Binder design against a bacterial MaoC-like domain-containing protein

The target was a MaoC-like domain-containing protein from bacteria.

Target sequence: MTKPVDFEAIQIGDFIPSFVRTTHFAEWNRYAAVNDEFIPIHMDDEAGRAAGNQSGAFGMGNLRLAYLVNMLRAWIGDGGEIRSLTVKYRAMNQKGDQLSCIGEITGKEIVNGSQLVHLKVDVVSQDGQSTTPGEATVALA

Starting binder sequence: MEEIEVRVKFSKRADRVWRRLRRRLERRGDFFIDPGEAFIYLAKRFAKEGLARIEVFREGGRKIIEIIFLD

The two are predicted to dock like this:
């Protein structure tokens, strides 16, 4: 059993634990199969180049969104709820990129008994590139 | 390149489904994915059943994909 997050101990500016994945065709193809989302620019180098990526096929923005959901769920545990998640897809991720999800606490409040936490989120590549900046709100258990 | 923004509003029902999926995957050890990675599948299934609304539109030169899970 993991310890629930302690709302009172949270401070603005705290970072939550990261979710990290290195991605290539294996991760992309698995995502495609799970979601019935077969789009050539993520699966075929010629299609990727035709779409403007010189190195060929590239990763999905939706996969990076999914990684952010994984980070948030891992942090808040079974008792927590994700309320909202809004992101922008800012960059293509290349074959072999190591993607790190970040979450920085920007606020907390109690609304009708719910312990809400507001976060600034992103998925950052090994080169420090911001790929998926956004914000989230979660409710702690 | 056109910037894409994705806005998701979760529901209690959708959150419960993800919690159960995560626990099942952890208990079995059979899958090589994390539960969040089924997000698009769940959104499409919920939309077919009237339990989510998926809208695509433009706002301020940006493509918006709005996904609203319904209780």
């Amino acid at each position: 059993m993991t310890k629930p997050v302690d709302f009172e101990a949270i401070q603005i500016g705290d970072f939550i634990p990261s979710f990290v994945r290195t991605t290539h065709f294996a991760e992309w193809n698995r995502y495609a199969a799970v979601n019935d989302e077969f789009i050539p620019i993520h699966m075929d180098d010629e299609a990727g180049r035709a779409a403007g990526n010189q190195s060929g096929a590239f990763g999905m923005g939706n996969l990076r969104l999914a990684y952010l959901v994984n980070m948030l769920r891992a942090w808040i545990g079974d008792g927590g709820e994700i309320r909202s998640l809004t992101v922008k897809y800012r960059a293509m991720n290349q074959k072999g990129d190591q993607l790190s999800c970040i979450g920085e606490i920007t606020g907390k409040e109690i609304v009708n008994g719910s312990q809400l936490v507001h976060l600034k989120v992103d998925v950052v590549s090994q080169d420090g590139q911001s790929t998926t900046p956004g914000e989230a709100t979660v409710a702690l258990a | 390149m056109e910037e894409i923004e994705v806005r998701v509003k979760f529901s209690k029902r959708a959150d419960r489904v993800w919690r159960r999926l995560r626990r099942r995957l952890e208990r079995r050890g059979d899958f090589f994915i994390d539960p969040g990675e089924a997000f698009i599948y769940l959104a499409k299934r919920f939309a077919k059943e009237g339990l989510a609304r998926i809208e695509v539109f433009r706002e301020g030169g940006r493509k918006i994909i709005e996904i609203i899970f319904l209780d």

All structures and effects on binding were predicted by computer rather than measured.

The first candidate changed the binder's I to W at position 4, E to Y at position 5 and V to I at position 8. Checked in silico, it looked like a large downgrade and was dropped. The edited strand kept its backbone hydrogen bonds to target Y89 and L85, and I8 reached target L65, but position 5 lost target T86. Binder E3 also switched its salt bridge from target R90 to K88. These modest shifts did not explain so large a decline.

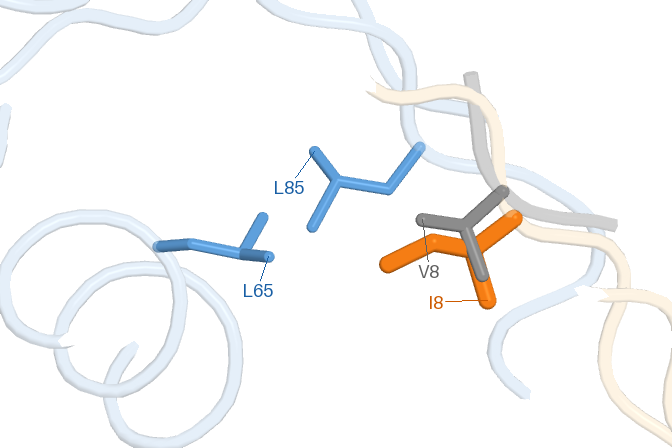
V to I at position 8 beside target L65 and L85, with the old side chain gray, the new one orange and target residues blue. Here and below, any dashes link polar atoms that lie close in one sampled model; only those that persist from model to model count as bonds in the text.

The binder bearing R to Y at position 7, F to Y at position 10 and D to E at position 34 was predicted to engage the target far less tightly than the parent sequence. Y7 still lay against target T86, and E34 kept the loop's salt bridge to target R21. Y10 lost target S84, suggesting that an added hydroxyl fitted poorly there. The starting design stayed.

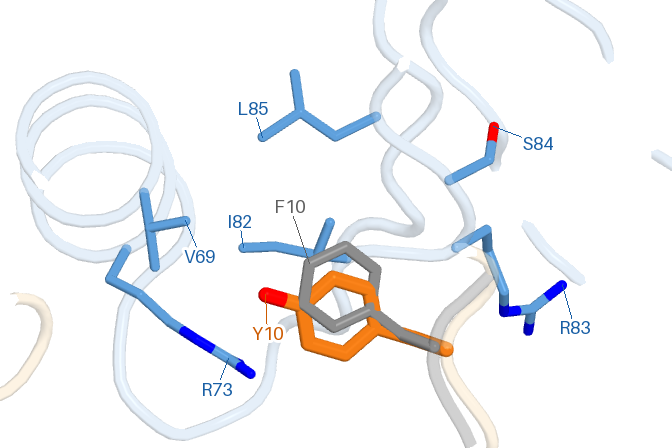
F to Y at position 10, with target V69, R73 and I82 through L85.

Together, D to N at position 15, D to E at position 34 and I to N at position 40 pushed predicted binding upward. In the first helix, N15 replaced a salt bridge to target R73 with a hydrogen bond and added another to the backbone of target I82. In the second, N40 gave up target N62 but hydrogen-bonded to target E37, while the longer E34 in the loop reached target N70. Amides both donate and accept hydrogen bonds, which may have suited these polar patches, although no edit was isolated. This candidate became the parent sequence.

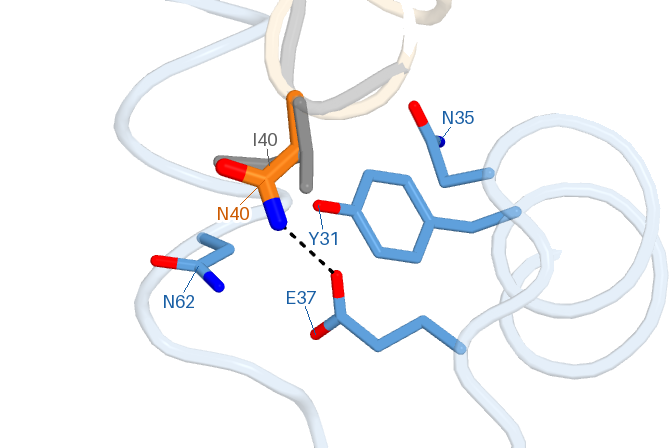
I to N at position 40, with target Y31, N35, E37 and N62.

In terms of modelled binding, N to A at position 15, E to Q at position 34 and F to Y at position 39 made the binder far inferior to the parent sequence. Alanine's methyl group could not make the hydrogen bonds to target R73 and I82, and neutral Q34 lost the salt bridge to target R21. Y39 gained a hydrogen bond to target N62, apparently too little to compensate, and the edits were discarded.

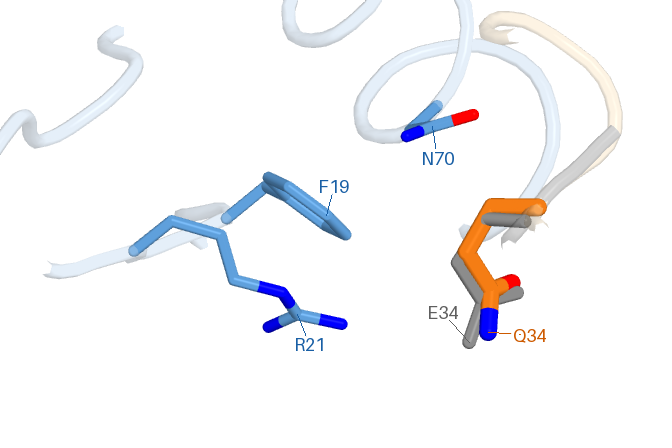
E to Q at position 34, with target F19, R21 and N70.

Checked in silico, I to Y at position 4, N to E at position 15 and F to V at position 32 looked like a downgrade and were not kept. Y4 preserved the strand contacts with target Y89, and E15 formed a salt bridge to target R73 while still bonding to the target's I82 backbone. The smaller V32 only grazed target R30, and binder R23 lay less snugly against target D78, so lost packing was one possible cause.

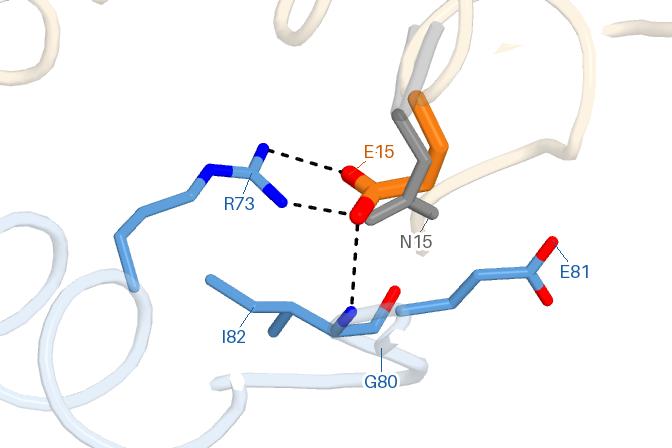
N to E at position 15, with target R73, G80, E81 and I82.

The candidate bearing F to L at position 10, P to F at position 35 and R to K at position 62 was predicted to hold the target less tightly than the parent sequence, which stayed. L10 retained target I82 but no longer covered R83 and S84 as the broader ring had. F35 gained target V69 and R73, yet binder N15 lost its hydrogen bond to that same arginine, perhaps through crowding. K62 left a positive charge near target K88, as before.

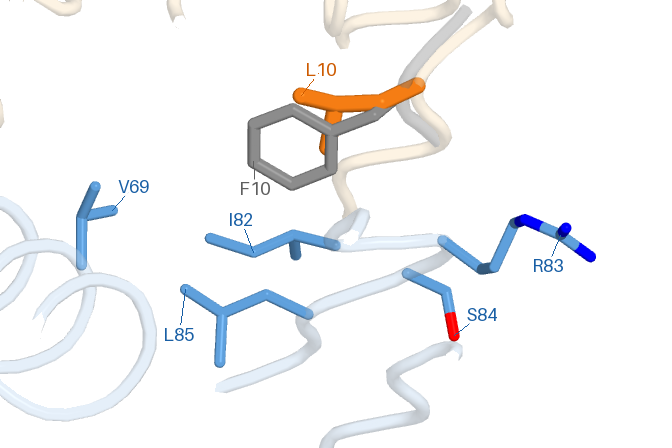
F to L at position 10, with target V69 and I82 through L85.

Combining E to I at position 5, N to R at position 15 and R to E at position 62 pushed computed binding sharply downward, and the candidate was set aside. E62 turned a like-charge pairing with target K88 into a salt bridge, and R15 formed another with target E81. However, R15 sat near the positive target R83 and lacked asparagine's hydrogen bonds, while I5 lost target T86. The new charge pairs seemingly could not cover those costs.

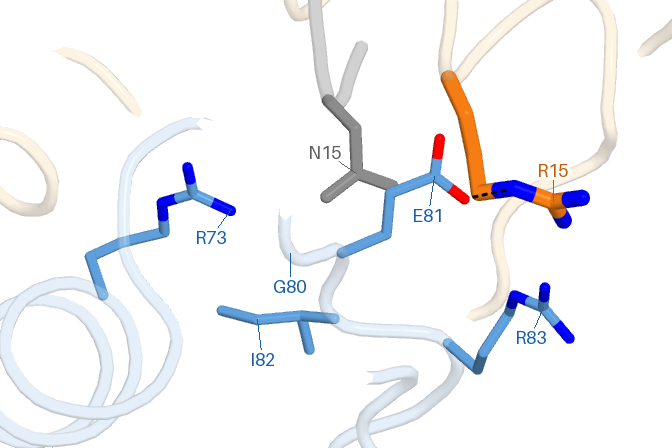
N to R at position 15, with target R73 and G80 through R83.

For predicted binding, V to W at position 6, R to H at position 22 and G to M at position 36 left the binder inferior to the parent sequence, so none was adopted. W6 added hydrogen bonds to target N62 and Y89, and M36 spread over target A66, V69 and N70. But position 36 lost its backbone hydrogen bond to N70, and H22 lost the salt bridge to target D78. The extra bulk may have been worth less than these polar links.

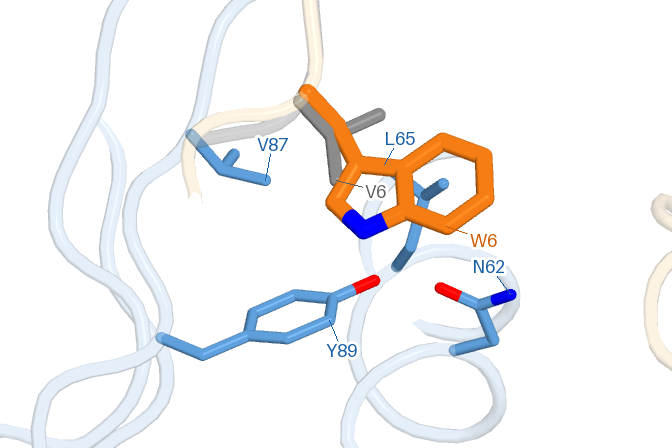
V to W at position 6, with target N62, L65, V87 and Y89.

The next candidate carried R to L at position 7, R to Y at position 23 and F to Q at position 32; in silico it looked like a downgrade and was dropped. L7 still rested on target T86. Y23, however, made no lasting contact where arginine had paired with target D78, and Q32 merely brushed target R30. Removing a positive partner for the acidic D78 plausibly contributed.

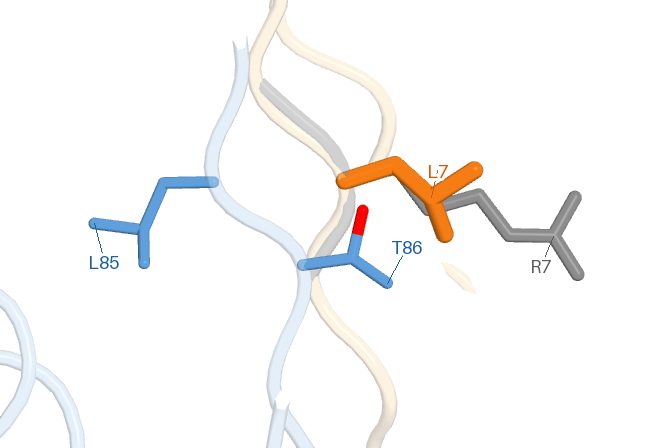
R to L at position 7, with target L85 and T86.

The binder bearing E to L at position 34, E to D at position 37 and A to K at position 38 was expected to engage the target about as tightly as the parent sequence, which was retained. L34 stayed against target F19 and N70 without the salt bridge to R21. D37 kept its hydrogen bonds but lost target Y67, and K38 settled onto target V34. Either the lost contacts mattered little or new packing offset them.

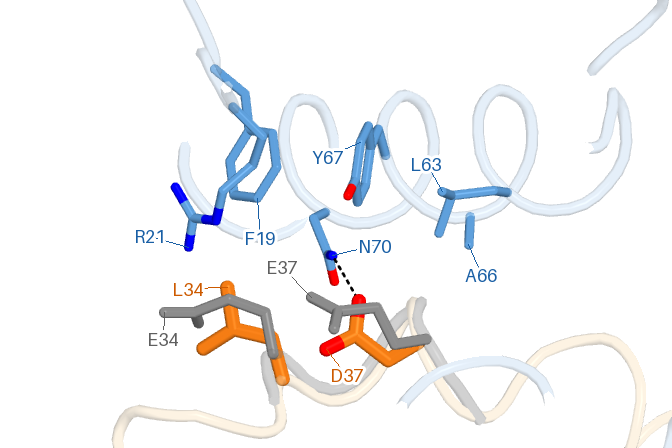
E to D at position 37 and E to L at position 34, with target F19, R21, Y67 and N70.

As a set, F to Y at position 10, K to Q at position 12 and K to E at position 44 moved predicted binding downward and were not carried forward. Y10 again lost target S84, while position 12 remained at the fringe of target E81. E44 lost lysine's hydrogen bond to the backbone of target N35, presumably because a carboxylate has no hydrogen to donate to a carbonyl.

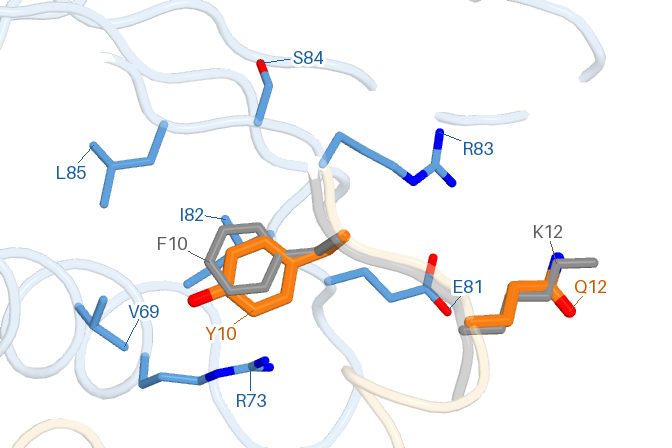
F to Y at position 10 and K to Q at position 12, with target V69, R73 and E81 through L85.

In terms of computed binding, N to V at position 15, R to T at position 23 and F to L at position 32 made the binder far inferior to the parent sequence, which stood. V15 touched target E81 but could not hydrogen-bond to R73 or I82, and the short T23 lost target D78. L32 held target R30 only through a backbone hydrogen bond. Stripping polar anchors from the first helix was a likely cause.

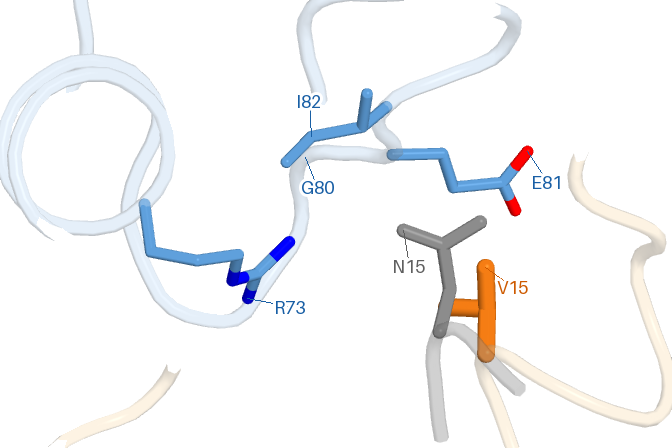
N to V at position 15, with target R73, G80, E81 and I82.

Evaluated in silico, E to Q at position 3, V to Y at position 8 and R to D at position 19 looked like a downgrade and were discarded. Q3 lost the salt bridge to target R90. Y8 gained target L65 as binder F39 lost it. D19 paired with target R73 but now faced the negative D78, and its hydrogen bonding shifted from the target backbone at D78 and G80 to G79. The charge reversal appeared to trade one repulsion for another.

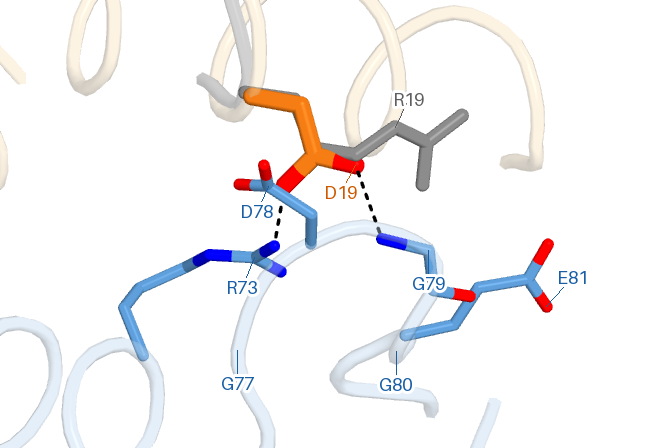
R to D at position 19, with target R73 and G77 through E81.

The binder bearing P to A at position 35, A to Y at position 38 and K to R at position 44 was predicted to engage the target more tightly than the parent sequence, and replaced it. All three edits lay in the second helix. Y38 rested against target V34, which alanine had scarcely reached; R44 kept the hydrogen bond to the target's N35 backbone; and A35, like proline, only skimmed target N70. Binder N40 also gained a hydrogen bond to target Y31. Covering the nonpolar V34 may have helped, but the edits were not tested separately.

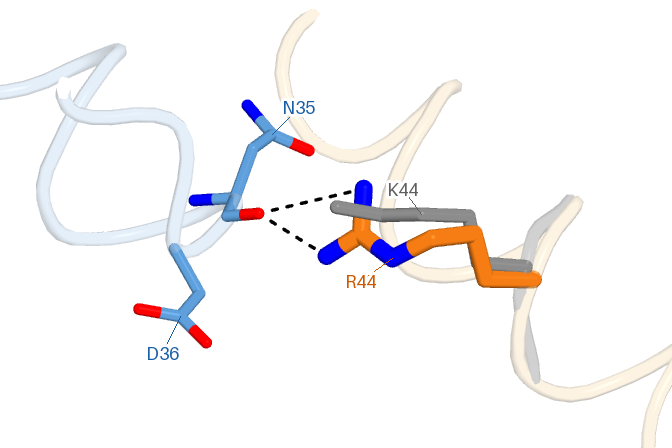
K to R at position 44, with target N35 and D36.

Taken together, E to R at position 26, F to E at position 32 and F to L at position 39 moved predicted binding essentially nowhere, and the parent sequence stayed. Position 26 remained off the interface, and L39 kept the nonpolar contact with target L65. E32 gained a salt bridge to target R30 but approached the negative target E27, effects that may have cancelled.

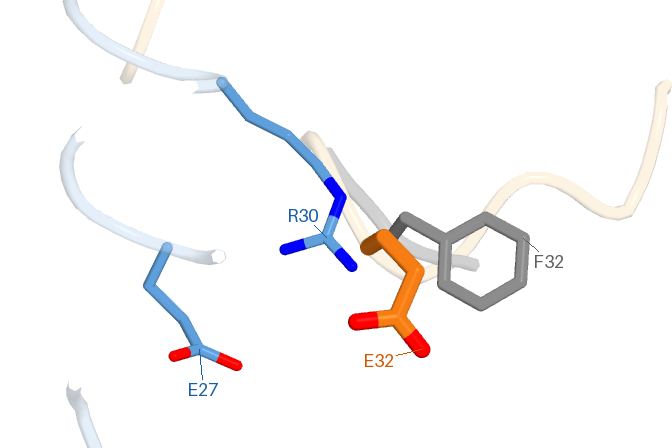
F to E at position 32, with target E27 and R30.

In terms of modelled binding, K to R at position 12, F to E at position 32 and Y to K at position 41 left the binder on par with the parent sequence and were not adopted. R12 shed both a salt bridge to target E81 and a like-charge approach to R83, while E32 again paired with target R30. K41 preserved the packing and backbone hydrogen bond to target N35, suggesting that neither required a ring.

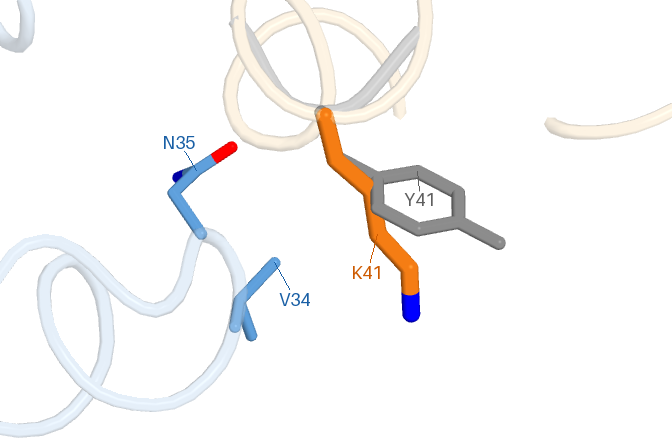
Y to K at position 41, with target V34 and N35.

The best design was the fourteenth candidate, which was predicted to bind far better than the start. It carried N15, E34 and N40 from the third candidate, plus A35, Y38 and R44.

Final binder sequence: MEEIEVRVKFSKRANRVWRRLRRRLERRGDFFIEAGEYFNYLARRFAKEGLARIEVFREGGRKIIEIIFLD

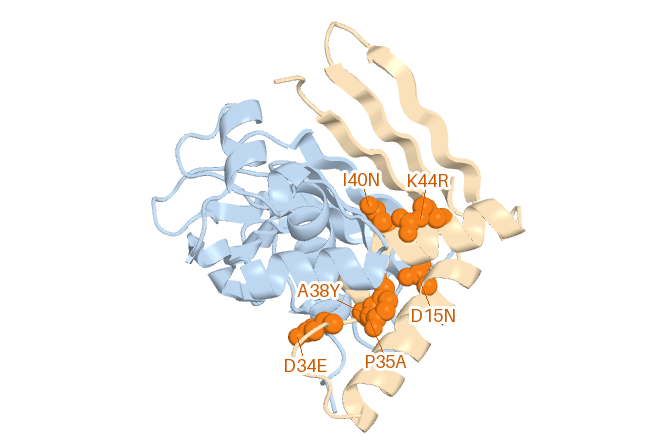
The final complex, with the target pale blue, the binder pale orange and side chains that differ from the start as orange spheres.

The predictions favored a binder strand whose positions 4, 6, 8 and 10 paired backbone to backbone with target Y89, V87, L85 and R83. Phenylalanine appeared to suit position 10, since every candidate with tyrosine or leucine there declined. So did those with large aromatics at 4, 6 or 8, which argued for keeping isoleucine and valine. Because edits always came in groups, all such preferences remained inferences.

In the binder's first helix, the predictions favored asparagine at 15, bonding to target R73 and I82, and arginines at 19 and 23 beside target D78. In the second, they favored glycine at 36 near target N70, tyrosine at 38 over target V34, asparagine at 40 among target Y31, N35 and E37, and a positive hydrogen-bond donor at 44. Binder positions 32, 34, 39 and 41 tolerated some changes. The edits to avoid were those that gave up the polar contacts of positions 15, 23 or 44, for which extra bulk or new salt bridges elsewhere never restored predicted binding.